Interviewer: The target is the addiction module toxin RelE from Lentisphaera: MRVILTKSVKKWLDKEKNVRNANIIAAAEEVVLGSFEANLGGNLYKKRISNSTNKGKSSGSRLIVAFKHGDRFFVLHVFNKNESENISSKEKAILIQRAKQYFQLDEEQLSKAMKAKVLFEIKKDN

The starting minibinder is: MRKKPEITKEEFMEVLEEMAKNGGDEEFKKELPELYKDADDTEYDIFIEFMDDLKKMYKIFKQ

The two are predicted to dock like this:
């Protein structure tokens, strides 16, 4: 499974000291297995992040992710519980369309997007 | 805080046209102007990031 972030999510992850690539990848694996807080429609899901610490209380972050089928999993947006309980209907509409654009990318287009730093693939060891 | 969008009206219309060709919803194209009207800061930021990403991708794909 390939876990692919938007630039804003990548920037957030780089600054977040309690969340690692492995935590995001584990969340993605759980969504694929049917474990998520909400199915938002449009192949979007809301998923809470489990951090790698033994406390669990340091993560108040929620992901909006896109998965349809195949091996590509997109992380489109991140927000904290204390900022909002859910995304708005406007935010959801925009993210659904964003997911559609990403789902139809072929391998060459995806590679170009990554070289241009529009999209970022993460790995557990990175 | 938040500043004016980096995308011009002309670039915005070009992005919408390419989005429709690449699997975007034609009805969403009609509703985009209303979506950013009265948008709060978070809604606006998500919208602008989306437009900027599409602009960059479509320019790269044309090269």
């Amino acid at each position: 499974m390939r876990v692919i972030l938007t630039k804003s999510v990548k920037k957030w992850l780089d600054k977040e000291k309690n969340v690692r690539n492995a935590n995001i990848i584990a969340a993605a694996e759980e969504v694929v297995l049917g474990s998520f807080e909400a199915n938002l429609g449009g192949n979007l899901y809301k998923k809470r992040i489990s951090n790698s610490t033994n406390k669990g209380k340091s993560s108040g972050s929620r992901l909006i992710v896109a998965f349809k089928h195949g091996d590509r999993f997109f992380v489109l947006h991140v927000f904290n519980k204390n900022e909002s309980e859910n995304i708005s209907s406007k935010e959801k509409a925009i993210l659904i369309q964003r997911a559609k654009q990403y789902f139809q990318l072929d391998e060459e287009q995806l590679s170009k997007a990554m070289k241009a730093k529009v999209l970022f693939e993460i790995k557990k060891d990175n | 805080m938040r500043k004016k969008p980096e995308i011009t009206k002309e670039e915005f219309m070009e992005v919408l046209e390419e989005m429709a060709k690449n699997g975007g919803d034609e009805e969403f194209k009609k509703e985009l102007p209303e979506l950013y009207k009265d948008a709060d800061d978070t809604e606006y930021d998500i919208f602008i990031e989306f437009m900027d990403d599409l602009k960059k991708m479509y320019k790269i794909f044309k090269q």

Where do they meet?

Designer: The binder lies along the target's helical stretch from Lys90 to Tyr102 and reaches Lys112, mainly through its own third helix. Binder residues named here run from 19 to 61; all others are the target's. Every structure and binding effect here is computed, not observed.

Interviewer: Take Asn22→Thr/Phe28→Tyr/Asp53→Gln. Asn22 grazes Gln101, Phe28 rests on Ala93 and Gln97, and Asp53 pairs with Arg98. Claim: this variant binds better than the parent sequence. Agree?

Designer: Disagree; it is predicted to bind worse. Thr22 hydrogen-bonds to Gln101, but Tyr28 leaves Ala93, and neutral Gln53 loses the salt bridge, a plausible cost.

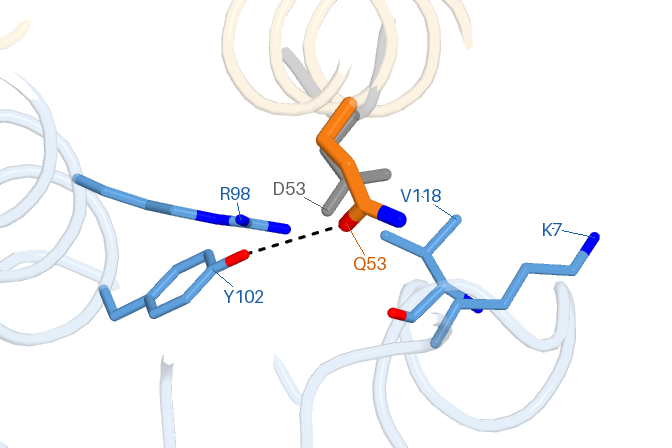
Asp53→Gln near target Arg98 and Tyr102, with the old side chain gray, the new orange and target residues blue. Here and below, any dashes link polar atoms that lie close in one sampled model; some don't hold up in repeat predictions, and the text doesn't count them.

Interviewer: Loop residue Gly23 skims Gln101, while Phe61, ending helix 3, covers Leu105, Gln109 and Lys112. Is the target bound less tightly after Gly23→Ser/Phe61→Ile?

Designer: Yes, less tightly, in the prediction. Ser23 adds little and Ile61 keeps only Gln109, perhaps lacking the ring's reach.

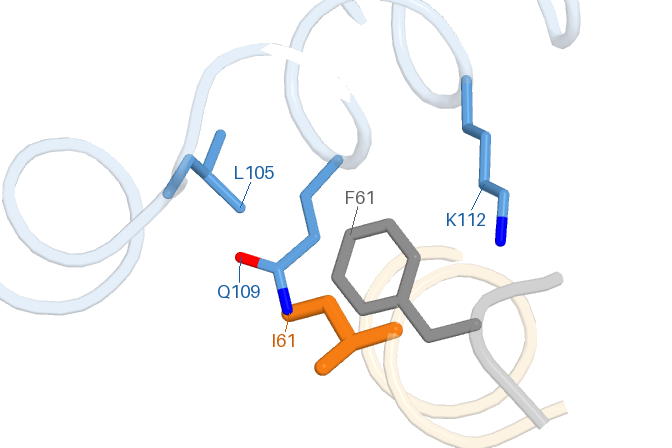
Phe61→Ile beside target Leu105, Gln109 and Lys112.

Interviewer: Consider Tyr58→Asn/Phe61→Asn, where Tyr58 hydrogen-bonds to Gln101. Does it raise, lower or preserve binding?

Designer: It lowers predicted binding. Asn58 has no lasting contact, and Asn61 only hydrogen-bonds to Gln109. Small amides probably cannot replace the aromatic surface.

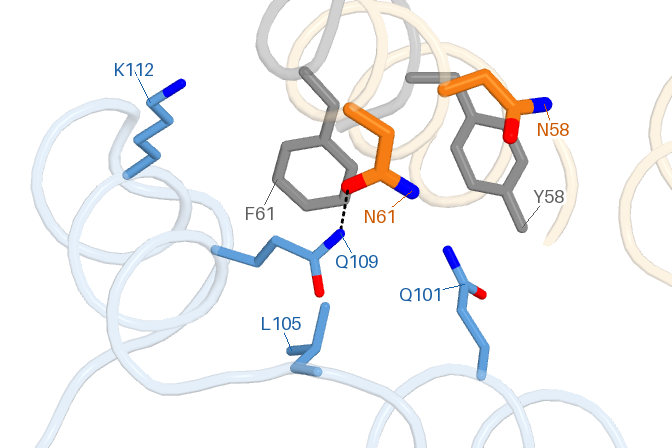
Tyr58→Asn/Phe61→Asn near target Gln101, Leu105, Gln109 and Lys112.

Interviewer: Glu43 hydrogen-bonds to Ser88, and Met57 lies against Tyr102, Ala113 and Val118. How would binding shift with Glu43→Pro/Met57→Lys/Phe61→Lys?

Designer: It would likely weaken greatly, and no reliable pose emerges. Proline may disturb helix 3, while the lysines put charge where nonpolar groups packed.

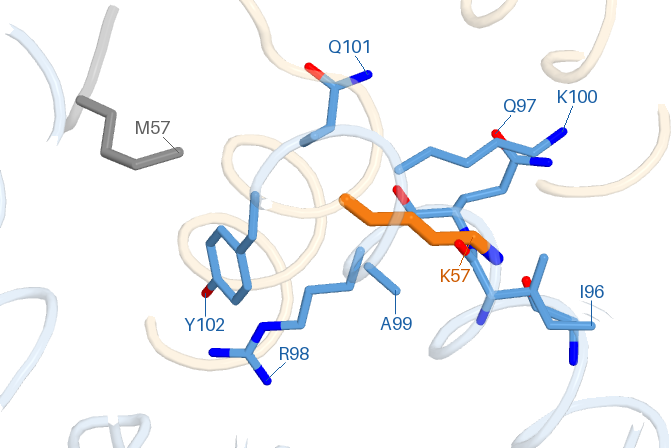
Met57→Lys, overlaid on the parent's pose, with target Gln97, Arg98, Gln101 and Tyr102.

Interviewer: Leu35 touches Lys90, and Ile46 and Phe50 flank Ile94. I claim Leu35→Ala/Ile46→Phe/Phe50→Tyr improves on the parent sequence.

Designer: I disagree; modelled binding is worse. Ala35 still touches Lys90, but Phe46 loses Ile94 and Tyr50 loses Gln101. Added bulk may fit this nonpolar patch poorly.

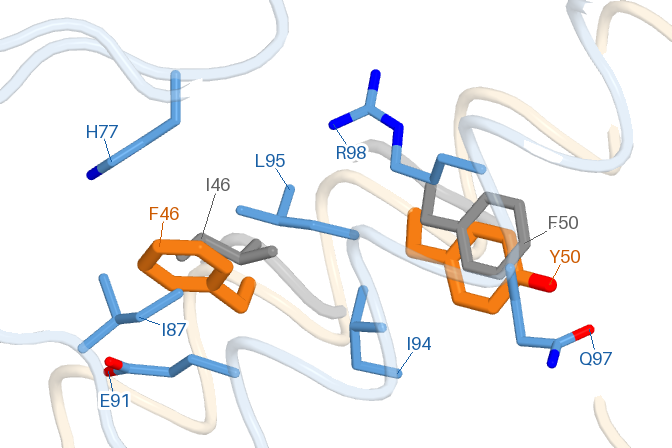
Ile46→Phe/Phe50→Tyr around target Ile94, Leu95 and Arg98.

Interviewer: Asp25 brushes Lys100, Glu43 sits by Ser88 and Lys90, and Glu49 bonds to Ser8 and Arg98. Does Asp25→Ile/Glu43→Gln/Glu49→Met loosen binding?

Designer: Yes, it is predicted to be far looser, with no trustworthy pose. Removing three acids near basic target residues may be why.

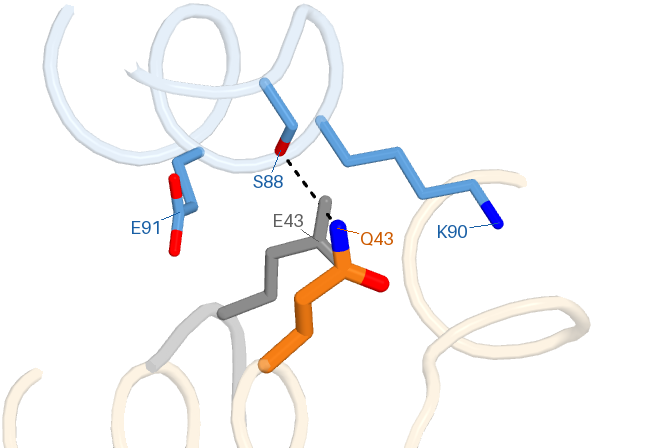
Glu43→Gln beside target Ser88, Lys90 and Glu91.

Interviewer: Consider Lys37→Asn/Glu43→Lys/Glu49→Ile, changing two of those acids and a lysine without steady target contact. Is binding raised, lowered or preserved?

Designer: Sharply lowered, by prediction, and the pose is again uncertain. Lys43 could repel the target's Lys90.

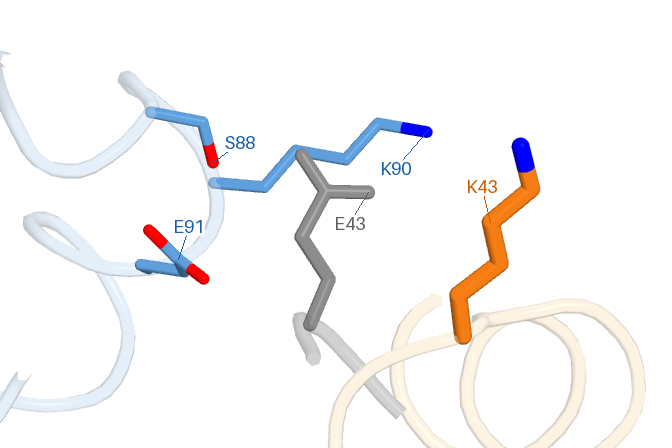
Glu43→Lys, overlaid on the parent's pose, with target Ser88, Lys90 and Glu91.

Interviewer: How would binding shift with Asn22→Arg/Phe28→Met/Glu49→Ala, at the positions facing Gln101, Ala93 and Arg98 respectively?

Designer: It would probably not shift. Arg22 grazes Gln104, Met28 keeps only Gln97, and Ala49 gives up the salt bridge and hydrogen bonds. So Glu49 looks dispensable here, which points to Glu43 in the large losses, though it never changes alone.

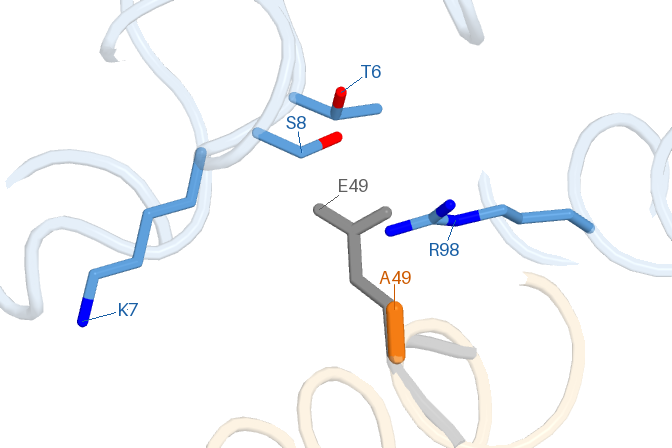
Glu49→Ala near target Ser8 and Arg98.

Interviewer: Met19, in helix 1, meets Gln101, Glu31 has no steady target partner, and Ile60 touches Lys112 and Ala116. Claim: Met19→Tyr/Glu31→Ile/Ile60→Ala is the better binder.

Designer: Agreed, it is predicted to bind better, and becomes the parent sequence. Tyr19 packs against Gln101 and hydrogen-bonds to Gln97, which may help, though no mutation is isolated. Ile31 stays off the target, and Ala60 retains only Lys112.

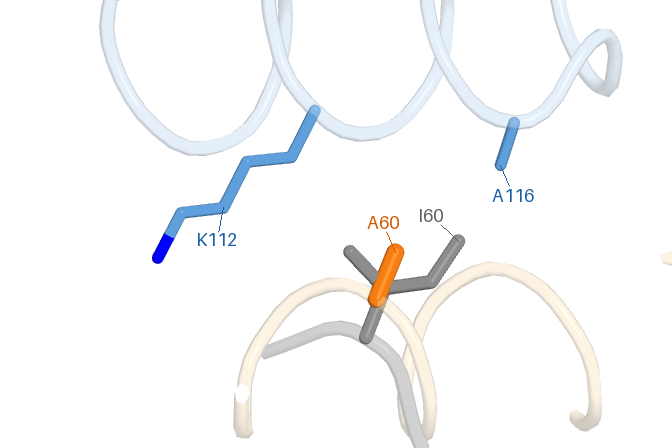
Ile60→Ala beside target Lys112 and Ala116.

Interviewer: Asp38's backbone bonds to Lys90, Thr42 skims Glu91, and Ile46 touches His77, Glu91, Ile94 and Leu95. Is the target held less tightly after Asp38→Ser/Thr42→Lys/Ile46→Val?

Designer: No, more tightly in the model, so all three carry forward. Ser38 adds a hydrogen bond to Lys90, Lys42 lies against Glu91, and Val46 loses only His77. Glu43 also forms a salt bridge with Lys90. Better charge matching may explain the gain.

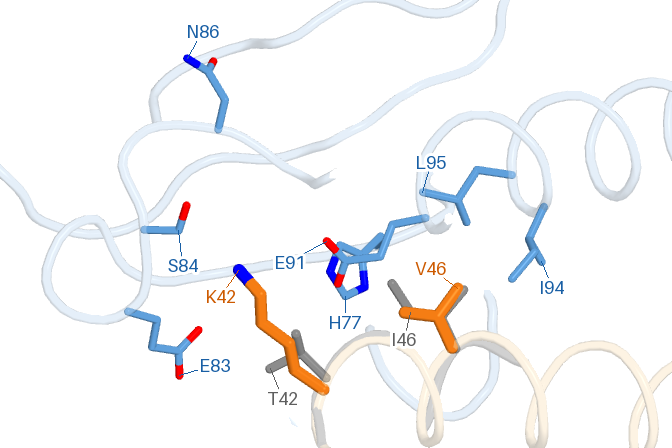
Thr42→Lys/Ile46→Val near target Glu91, Ile94 and Leu95.

Interviewer: Consider Gly23→Ser/Ala39→Leu, at loop positions lightly touching Gln101 and Lys90 respectively. Does binding rise, fall or hold?

Designer: Predicted binding falls. Leu39 packs against Lys90, but Glu43's salt bridge disappears, as do Asn22's backbone bonds to Gln101 and Gln104. Both loops may be displaced.

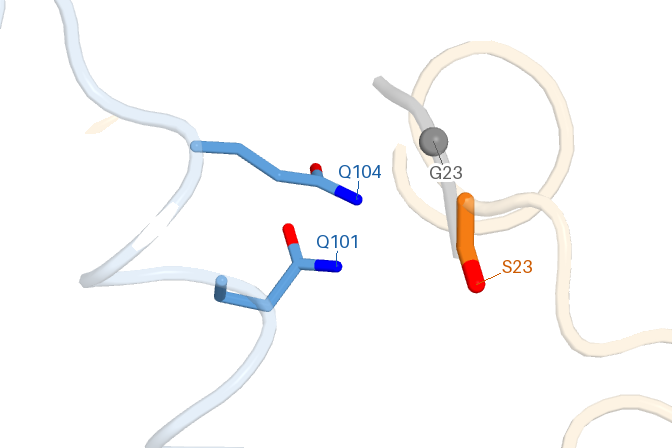
Gly23→Ser beside target Gln101 and Gln104.

Interviewer: Phe47 touches Ile94, and Lys56 rests on Val118 near the target's Lys7. How would binding respond to Phe47→Ile/Lys56→Glu?

Designer: It would probably strengthen, making this the parent sequence. Ile47 keeps Ile94, while Glu56 hardly touches Val118 but removes the pairing of like charges with Lys7, a plausible benefit.

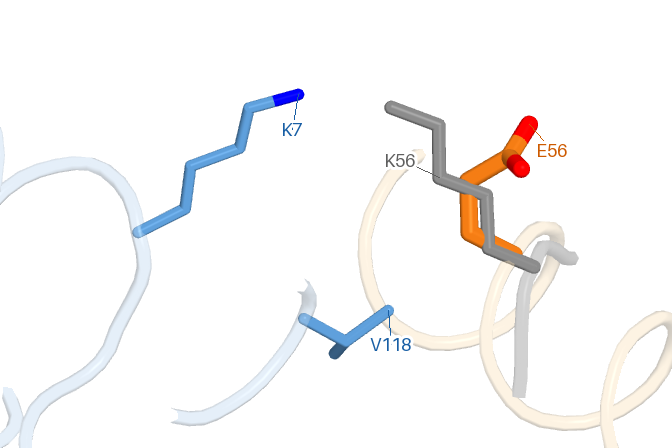
Lys56→Glu near target Lys7 and Val118.

Interviewer: Phe28 now covers Ala93, Ile94 and Gln97, and Phe61 still spans Leu105, Gln109 and Lys112. Claim: Phe28→Ala/Phe61→Ile beats the parent sequence.

Designer: Disagree; it is computed to bind far worse. Ala28 reaches only Gln97. Ile61 packs only against Gln109, though its backbone still bonds to Lys112. Losing two rings probably strips too much packing.

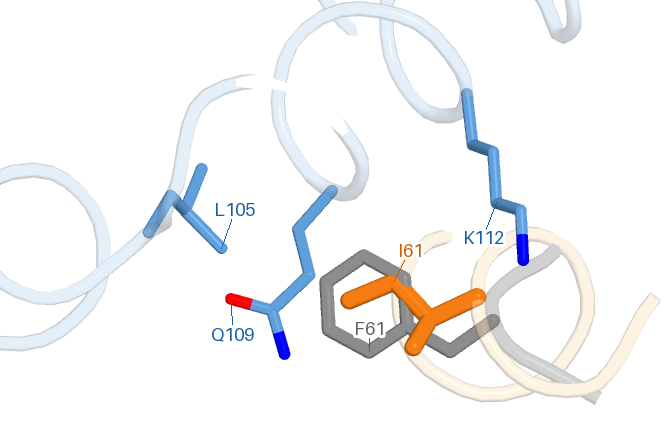
Phe61→Ile with target Leu105, Gln109 and Lys112.

Interviewer: Leu54 leans on Gln101. Will binding be less tight after Leu54→Phe/Phe61→Ile?

Designer: Yes, much less, the predictions say. Phe54 adds Arg98 and Tyr102, but Phe50 loses Gln97 and Ile61 misses Leu105. The new ring may crowd the helix.

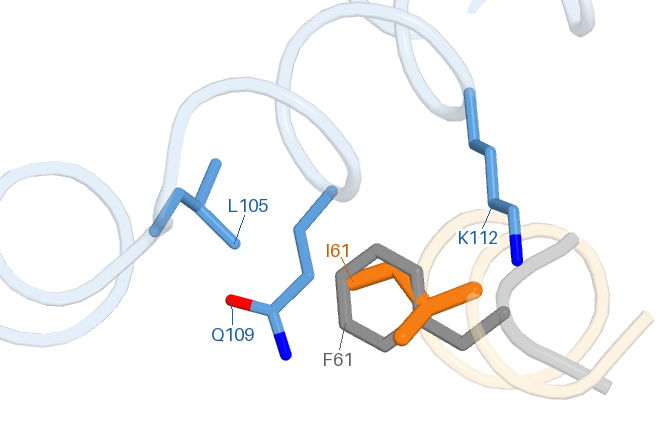
Phe61→Ile facing target Leu105, Gln109 and Lys112.

Interviewer: Consider Tyr19→Ile/Phe28→Met/Phe61→Ile, where Tyr19 and Phe28 both contact Gln97. What happens to binding?

Designer: It is expected to drop steeply. Ile19 cannot hydrogen-bond to Gln97, Met28 loses Ala93 and Ile94, and Ile61 again covers less. Met28 appears in an earlier neutral variant, so the other two are likelier causes.

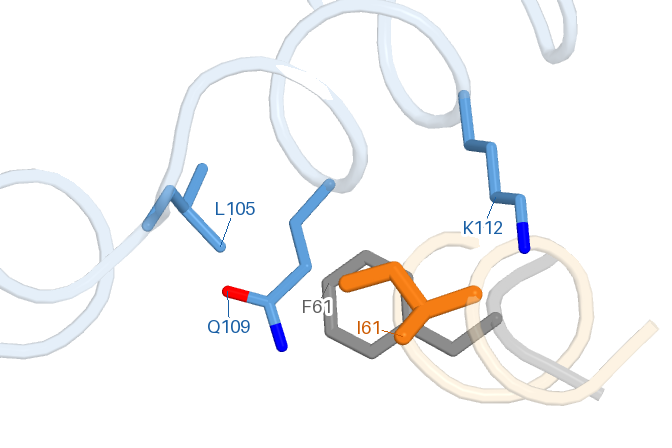
Phe61→Ile near target Leu105, Gln109 and Lys112.

Interviewer: Tyr44 and Ile48, in helix 3, make no steady target contact. How would binding shift with Tyr44→Met/Ile48→Thr/Phe61→Ile?

Designer: It would likely weaken. Met44 and Thr48 stay off the target, so Ile61's reduced packing is the likeliest reason, although effects on the binder's fold remain possible.

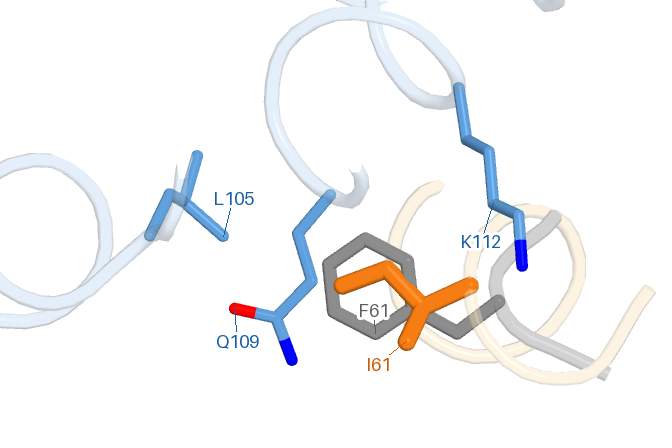
Phe61→Ile alongside target Leu105, Gln109 and Lys112.

Interviewer: Which design comes out best?

Designer: The one carrying Met19→Tyr/Glu31→Ile/Asp38→Ser/Thr42→Lys/Ile46→Val/Phe47→Ile/Lys56→Glu/Ile60→Ala. It is predicted to bind far better than the start, with a confidently modelled interface: MRKKPEITKEEFMEVLEEYAKNGGDEEFKKILPELYKSADDKEYDVIIEFMDDLKEMYKAFKQ

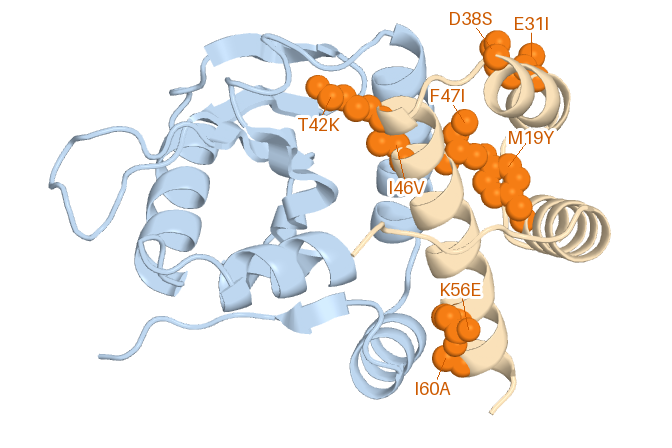
The final complex, with the target pale blue, the binder pale orange and side chains that differ from the start as orange spheres.

Interviewer: What does this target want from a binder?

Designer: The predictions favor nonpolar packing around the target's Ile94, from Phe28, Phe50 and compact side chains at 46 and 47. Further along, they favor Leu54 against Gln101, Met57 against Tyr102, and Phe61 across Leu105, Gln109 and Lys112. Tyr19 and Tyr58 supply hydrogen bonds to Gln97 and Gln101, and Ser38 to Lys90.

They also favor matched charges: Glu43 by Lys90, Asp53 by Arg98, Lys42 near Glu83 and Glu91, and glutamate at 56, near Lys7. Positions 49 and 60 appear tolerant of alanine. They disfavor replacing Glu43 or Phe61, rings at 46 or 54, and serine at 23. Since mutations always come in groups, each single preference remains an inference.